Target, a flavodoxin family protein from Desulfobulbus sp.: MKVLGLHASPRPKGNSTQLLNALLDEAERLGATVSSYTLNTLRLKGCQACYSCRQPGKEKQCAVKDDMQPILAEVFAADAVVLASPVYMWQLTAQARLFTDRLMPVLKPDYSSWLTGQRMLTLYTQGQPDPDRYASYFTYVNDMFAFLGFRTLEPLVFGNLRGVSDVQQQPQHFDRVRQAAAELVRNG

Starting minibinder: MPPSDPFEVIATGDPELILAALREAEAAGDESDEARDARDRYRNLLLSGGLRSQQKEIARRLQ

In silico complex, binder last:
Amino acid sequence: MKVLGLHASPRPKGNSTQLLNALLDEAERLGATVSSYTLNTLRLKGCQACYSCRQPGKEKQCAVKDDMQPILAEVFAADAVVLASPVYMWQLTAQARLFTDRLMPVLKPDYSSWLTGQRMLTLYTQGQPDPDRYASYFTYVNDMFAFLGFRTLEPLVFGNLRGVSDVQQQPQHFDRVRQAAAELVRNG
Amino acid sequence: MPPSDPFEVIATGDPELILAALREAEAAGDESDEARDARDRYRNLLLSGGLRSQQKEIARRLQ
């Protein structure tokens, strides 16, 4: 079983970073092959609207030559993808949006999907205490992943995390992400 | 066929191919802007992601 984790925080020790690391470490401990990338340190552009991935002979490929290329290959190879982002300005970080912006190649030219049921788990950290405050946005993001052909899972949402490392005061959050990792590996 | 274009090496996503390409580029000593950029891209990708079981060892090999 292969798990791909994507860190979308700009903070190397941020709350979402720590929670995703705990999730991925547990998945690996349970026997998954785990890859991860820190999006903030990669050379990523948004979609350049070139339409190359819509053309015959260019299936599953993006023409933009940057660090998205190995990530896109790993999306196709993974059994599960975990995207972890703080909520900035009510939404995914710009780093996460660069990743999602470049996923058009998972669609065939007729907009059906090349994906074969890869699971998508989103993990959010937010300063707002109420985990439902942004729920319509989280649903909208999952709808987009479902359109792309992912099997979407219930988002993990962790509220009342404002400063870096605030999650260290919340050991139950680490238990929750380790349980999510066990569910990914057991059901894979 | 091993790719000679740095971007094609990076696109493989294979850390051993990327590291080998980095070592060859370092030994070549090419100081052009393109060669420096390619070495920086290899190093940055190796440090920014890949298999978690390999990340500590790759970081050690890059020191």

All structures and binding outcomes here were computed, and none was measured.

## Variant 1: A11→I, L45→A

Binder A11 grazed target Q69, while binder L45 rested against target Y37 and P70. Predicted binding was reduced relative to the starting design, which remained the incumbent. No reliable pose emerged, so neither added bulk at 11 nor lost hydrophobic contact at 45 could be singled out.

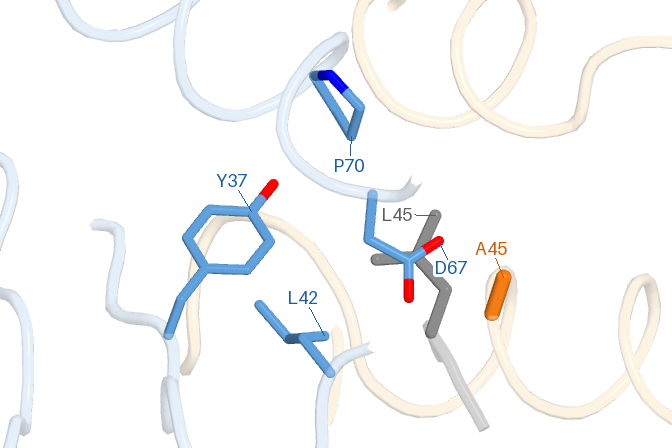
L45→A laid onto the earlier pose near Y37, L42, D67 and P70, with the old side chain gray, the new one orange and target residues blue. Throughout, dashed lines are the polar contacts of just the one model drawn; the text goes by what most predictions agree on, which may be fewer bonds.

## Variant 2: G13→Q, L51→I

Both binder residues lay in loops, G13 brushing target P70 and L51 brushing the target strand at T33, V34 and S35. The pair reduced predicted binding and was dropped. The binder could not be placed with confidence, which such light contacts did not explain.

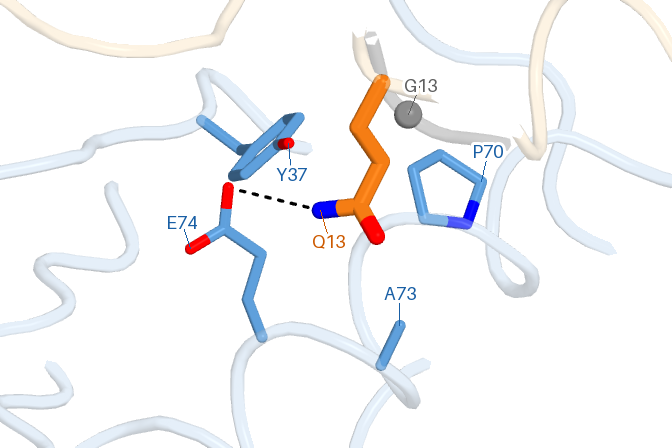
G13→Q near target Y37, P70, A73 and E74.

## Variant 3: L45→A, S48→H

In the binder's third helix, L45 touched target Y37 and P70. S48 paired its backbone with target T38, hydrogen-bonded to T41 and leaned on L42. Predicted binding improved, and this variant became the incumbent.

Binder H48 kept the backbone bond and lay against target T38 and T41, while A45 had no stable contact. Binder Q55 gained a hydrogen bond to the target's S36 backbone, and K56 formed salt bridges with target D25 and E28. The broader histidine may have seated better on the threonines, though neither mutation was tested alone.

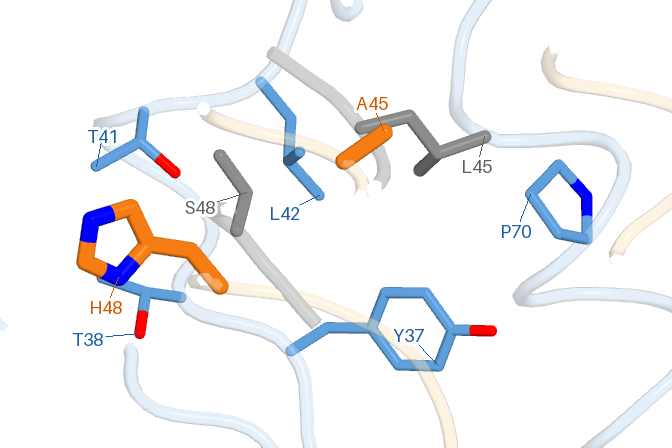
S48→H and L45→A near target Y37, T38, T41, L42 and P70.

## Variant 4: D5→W, R52→Q

Binder D5 had no lasting target contact. R52, in the fourth helix, hydrogen-bonded to target N21, lay across L24, V34 and S36, formed a salt bridge with D25 and paired its backbone with V34. Predicted binding was greatly reduced, and the incumbent stood. No dependable pose was found. Glutamine lacks arginine's reach and charge, a plausible cause, although W5 may have contributed.

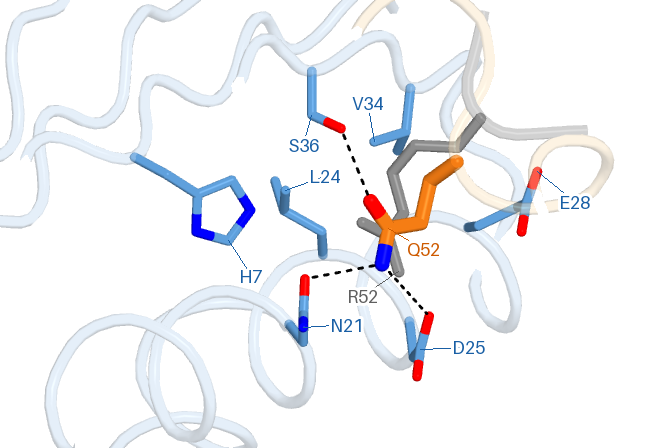
R52→Q near target H7, N21, L24, D25, E28, V34 and S36.

## Variant 5: R41→N, R52→S

Binder R41 formed a salt bridge with target D67 and lay against the like-charged R43, while binder R52 spanned target N21, L24, D25, V34 and S36. Replacing both sharply reduced predicted binding, so neither mutation was kept. The pose became uncertain, perhaps because short, neutral side chains could not replace the salt bridges.

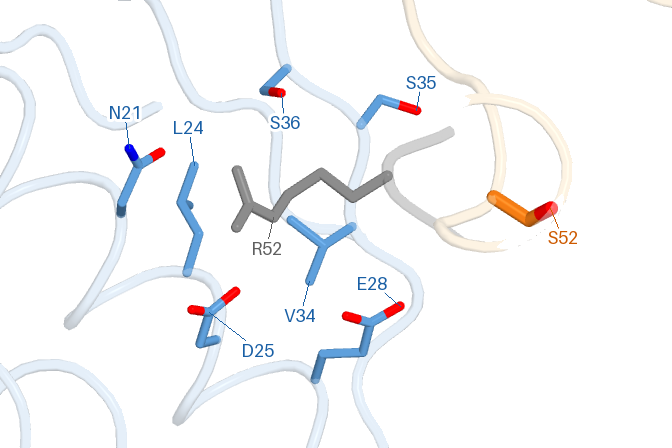
R52→S laid onto the earlier pose near target N21, L24, D25, E28 and V34 to S36.

## Variant 6: G50→H, R52→Q

Binder G50 made a backbone hydrogen bond with target S36, beside the one from binder R52 to target V34. Again predicted binding was greatly reduced, and the variant was discarded without a credible pose. Besides the loss of arginine's charge, a side chain at 50 may have disturbed this strand-like pairing.

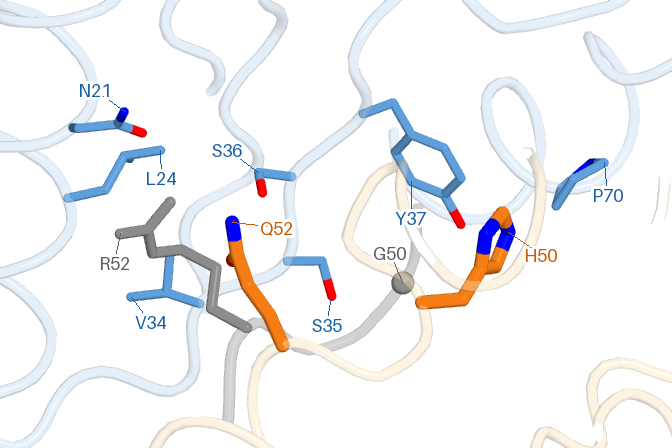
R52→Q and G50→H laid onto the earlier pose near target N21, L24, V34 to Y37 and P70.

## Variant 7: H48→A, R52→W

Binder H48 covered target T38 and T41, and binder R52 reached target N21 and D25 across L24. The incumbent stayed, as predicted binding was much reduced. No trustworthy pose resulted. Tryptophan offers bulk but no salt bridge, and alanine little surface for the threonines, so either could have been responsible.

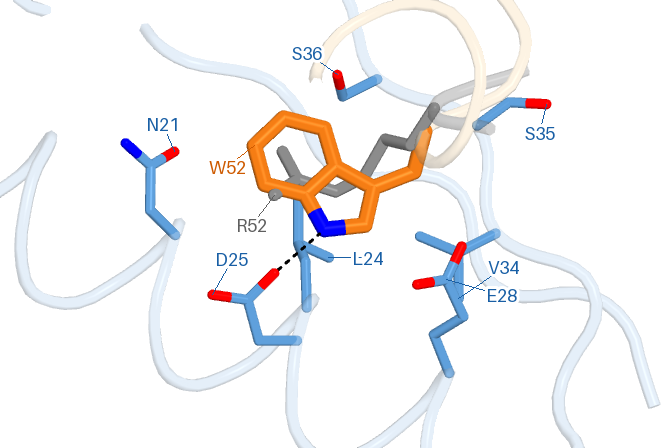
R52→W near target N21, L24, D25, E28 and V34 to S36.

## Variant 8: G49→Y

G49, in the binder loop after the third helix, only skimmed target S36 and Y37. This mutation alone greatly reduced predicted binding and was rejected. The binder had no well-defined placement. The loop probably needed glycine's backbone freedom or lacked room for a ring.

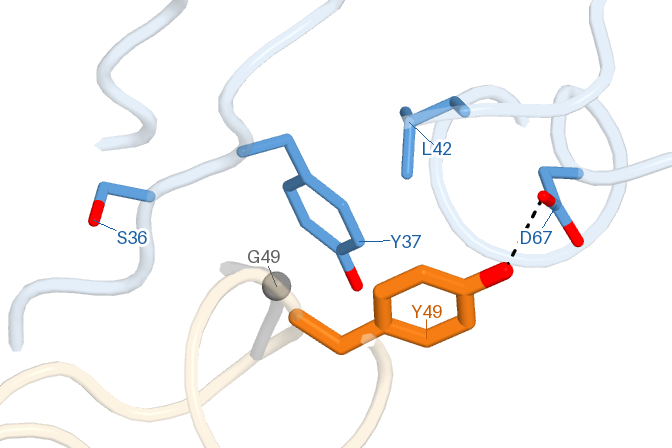
G49→Y near target S36, Y37, L42 and D67.

## Variant 9: F7→D

In the binder's first helix, F7 sat against target K65, D66 and Q69. With aspartate there, predicted binding was improved, giving a new incumbent.

D7 still touched target K65, while binder I10 gained contact with target D67 and binder A11 with Q69. Removing the ring may have let the helix settle onto this polar patch. An acid also suits a neighboring lysine, but D7 lay near the target's negative D67, so charge was an incomplete explanation.

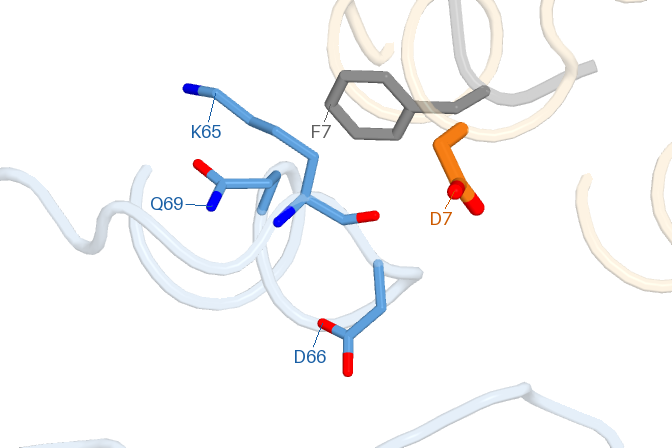
F7→D near target K65, D66 and Q69.

## Variant 10: A45→K, L51→A

Binder A45 lightly touched target L42, as binder L51 did target T33 to S35. Predicted binding was strongly reduced, and both mutations were abandoned.

K45 found no steady partner, and A51 grazed target V34 and S35. Binder R52 added packing against target N21, but binder D7, I10 and A11 lost theirs against K65, D67 and Q69. These distant losses suggested that the binder had shifted.

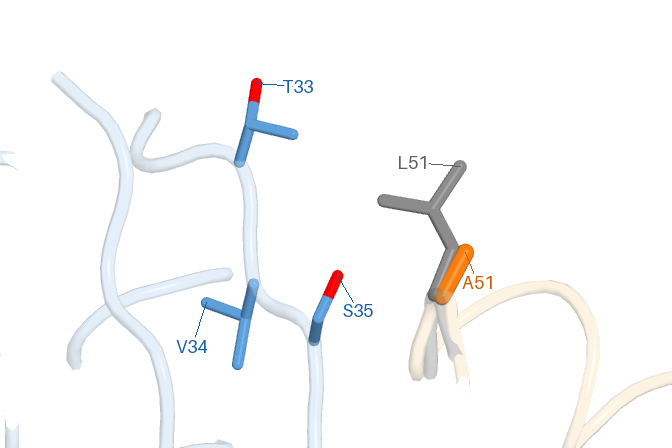
L51→A near target T33, V34 and S35.

## Variant 11: L51→E

Here binder L51, with its faint contact to target T33, V34 and S35, was changed alone. The result was a large reduction in predicted binding, leaving the incumbent in place. No convincing pose formed. Since isoleucine and alanine had also appeared in poorer variants, leucine may have supported the binder's own loop in a way its target contacts did not reveal.

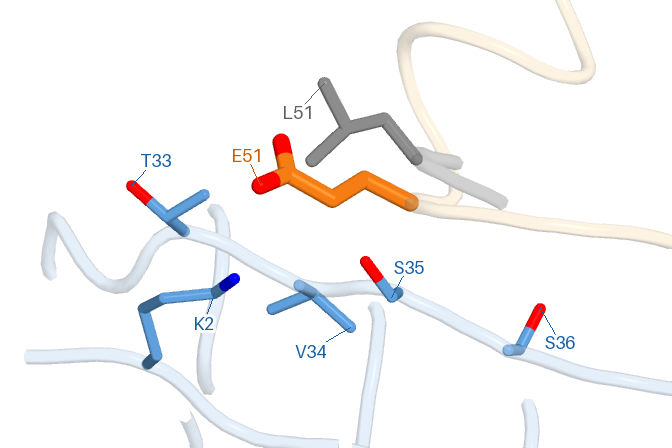
L51→E laid onto the earlier pose near target K2 and T33 to S36.

## Variant 12: A11→T

Binder A11 nestled against target Q69 in the incumbent. Threonine reduced predicted binding and was not carried forward. T11 still met Q69, but binder H48 stopped packing against target T38. A branched side chain, like the earlier isoleucine, may have nudged the binder out of position.

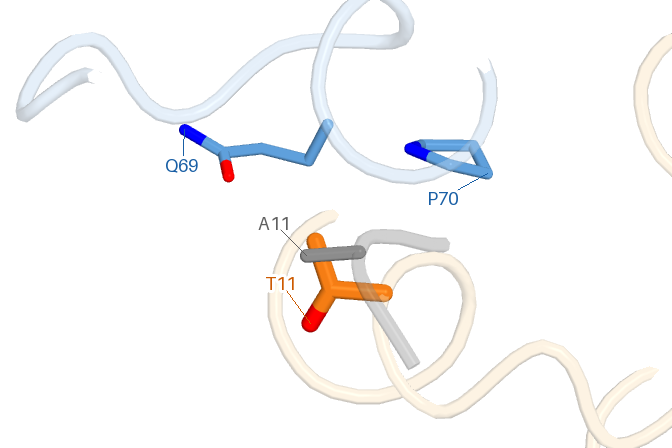
A11→T near target Q69 and P70.

## Variant 13: I10→V, D40→E

Binder I10 contacted target D67 and P70, whereas D40, in the third helix, had no consistent partner. Together the mutations improved predicted binding, and the incumbent took both.

V10 lay against target D66 and D67, and E40 formed a salt bridge with target R43. Binder A11 gained contact with target K65, and target E28 switched its salt bridge from binder K56 to R52. Glutamate's extra reach and valine's smaller size may each have helped, but their effects were not separated.

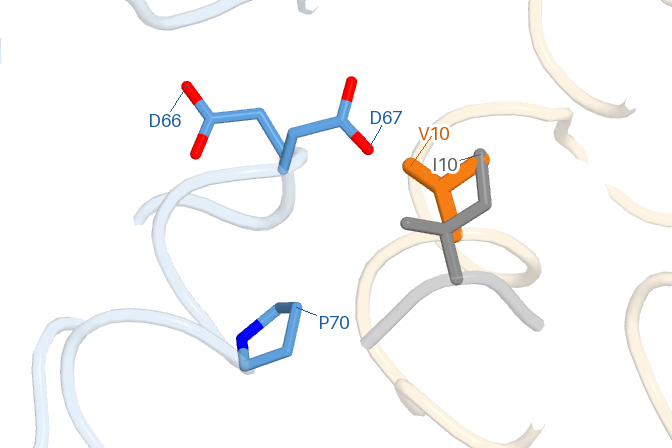
I10→V near target D66, D67 and P70.

## Variant 14: E16→D, G50→L

E16, in the binder's second helix, made no regular target contact, while G50 bonded to the target's S36 backbone. Predicted binding was severely reduced, so the pair was set aside. The pose was unresolved. As with histidine, bulk at 50 was a likely cause, though again another mutation accompanied it.

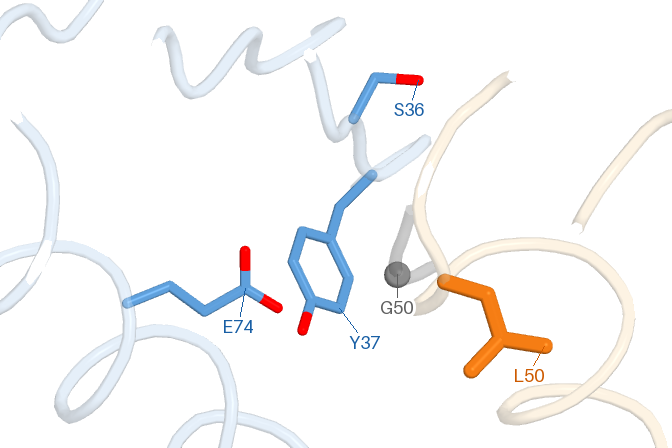
G50→L near target S36, Y37 and E74.

## Variant 15: A11→F

Binder A11 now fitted against target K65 and Q69. Phenylalanine greatly reduced predicted binding, and the incumbent was retained.

F11 contacted target D66 instead. Binder V10 lost target D66 and D67, and binder E40 lost R43. New salt bridges from binder D7 to target R43 and from binder K56 to target D25 and E28 did not compensate. The ring probably displaced the first helix, consistent with every larger residue tried here faring worse.

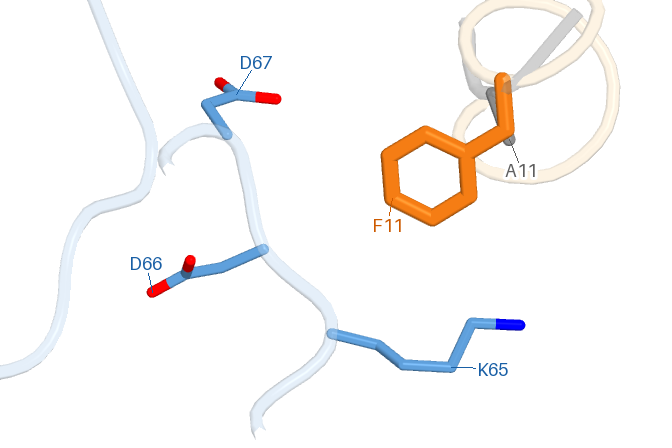
A11→F near target K65, D66 and D67, with the old binder laid onto the new pose.

## What the predictions favored

Variant 13 was the best overall, carrying F7→D, I10→V, D40→E, L45→A and S48→H. Its modelled interface was confident, and its predicted binding was greatly improved over the start.

Final sequence: MPPSDPDEVVATGDPELILAALREAEAAGDESDEARDARERYRNALLHGGLRSQQKEIARRLQ

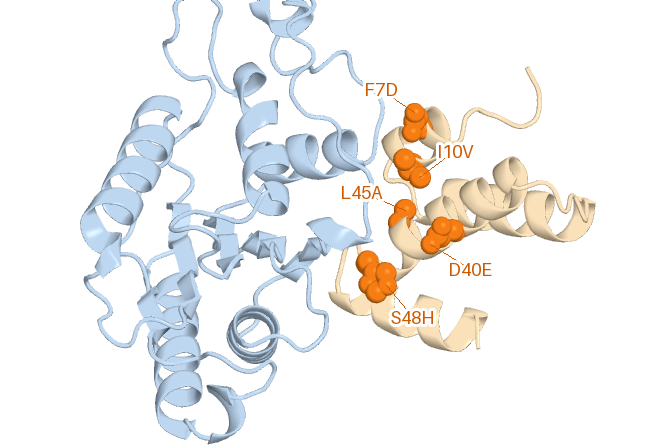
The final complex, with the target pale blue, the binder pale orange and side chains that differ from the start as orange spheres.

The predictions favored backbone pairing from binder H48, G50 and R52 to target T38, S36 and V34, supported by polar N44 and Q55 bonding to target T41 and S36. Arginine at 52 supplied a long, positive side chain that crossed target L24 to meet N21, D25 and E28. Every variant replacing it fared far worse, although each carried another mutation.

Elsewhere, the favored design placed acidic binder D37 and E40 against target R43, and binder R41 against target D67. In the first helix, the predictions preferred aspartate over phenylalanine at 7, with E8 and compact V10 and A11 meeting the target's K65 to Q69 patch. They argued against enlarging binder A11, putting bulky residues at G49 or probably G50, and replacing L51, however slight its target contact appeared.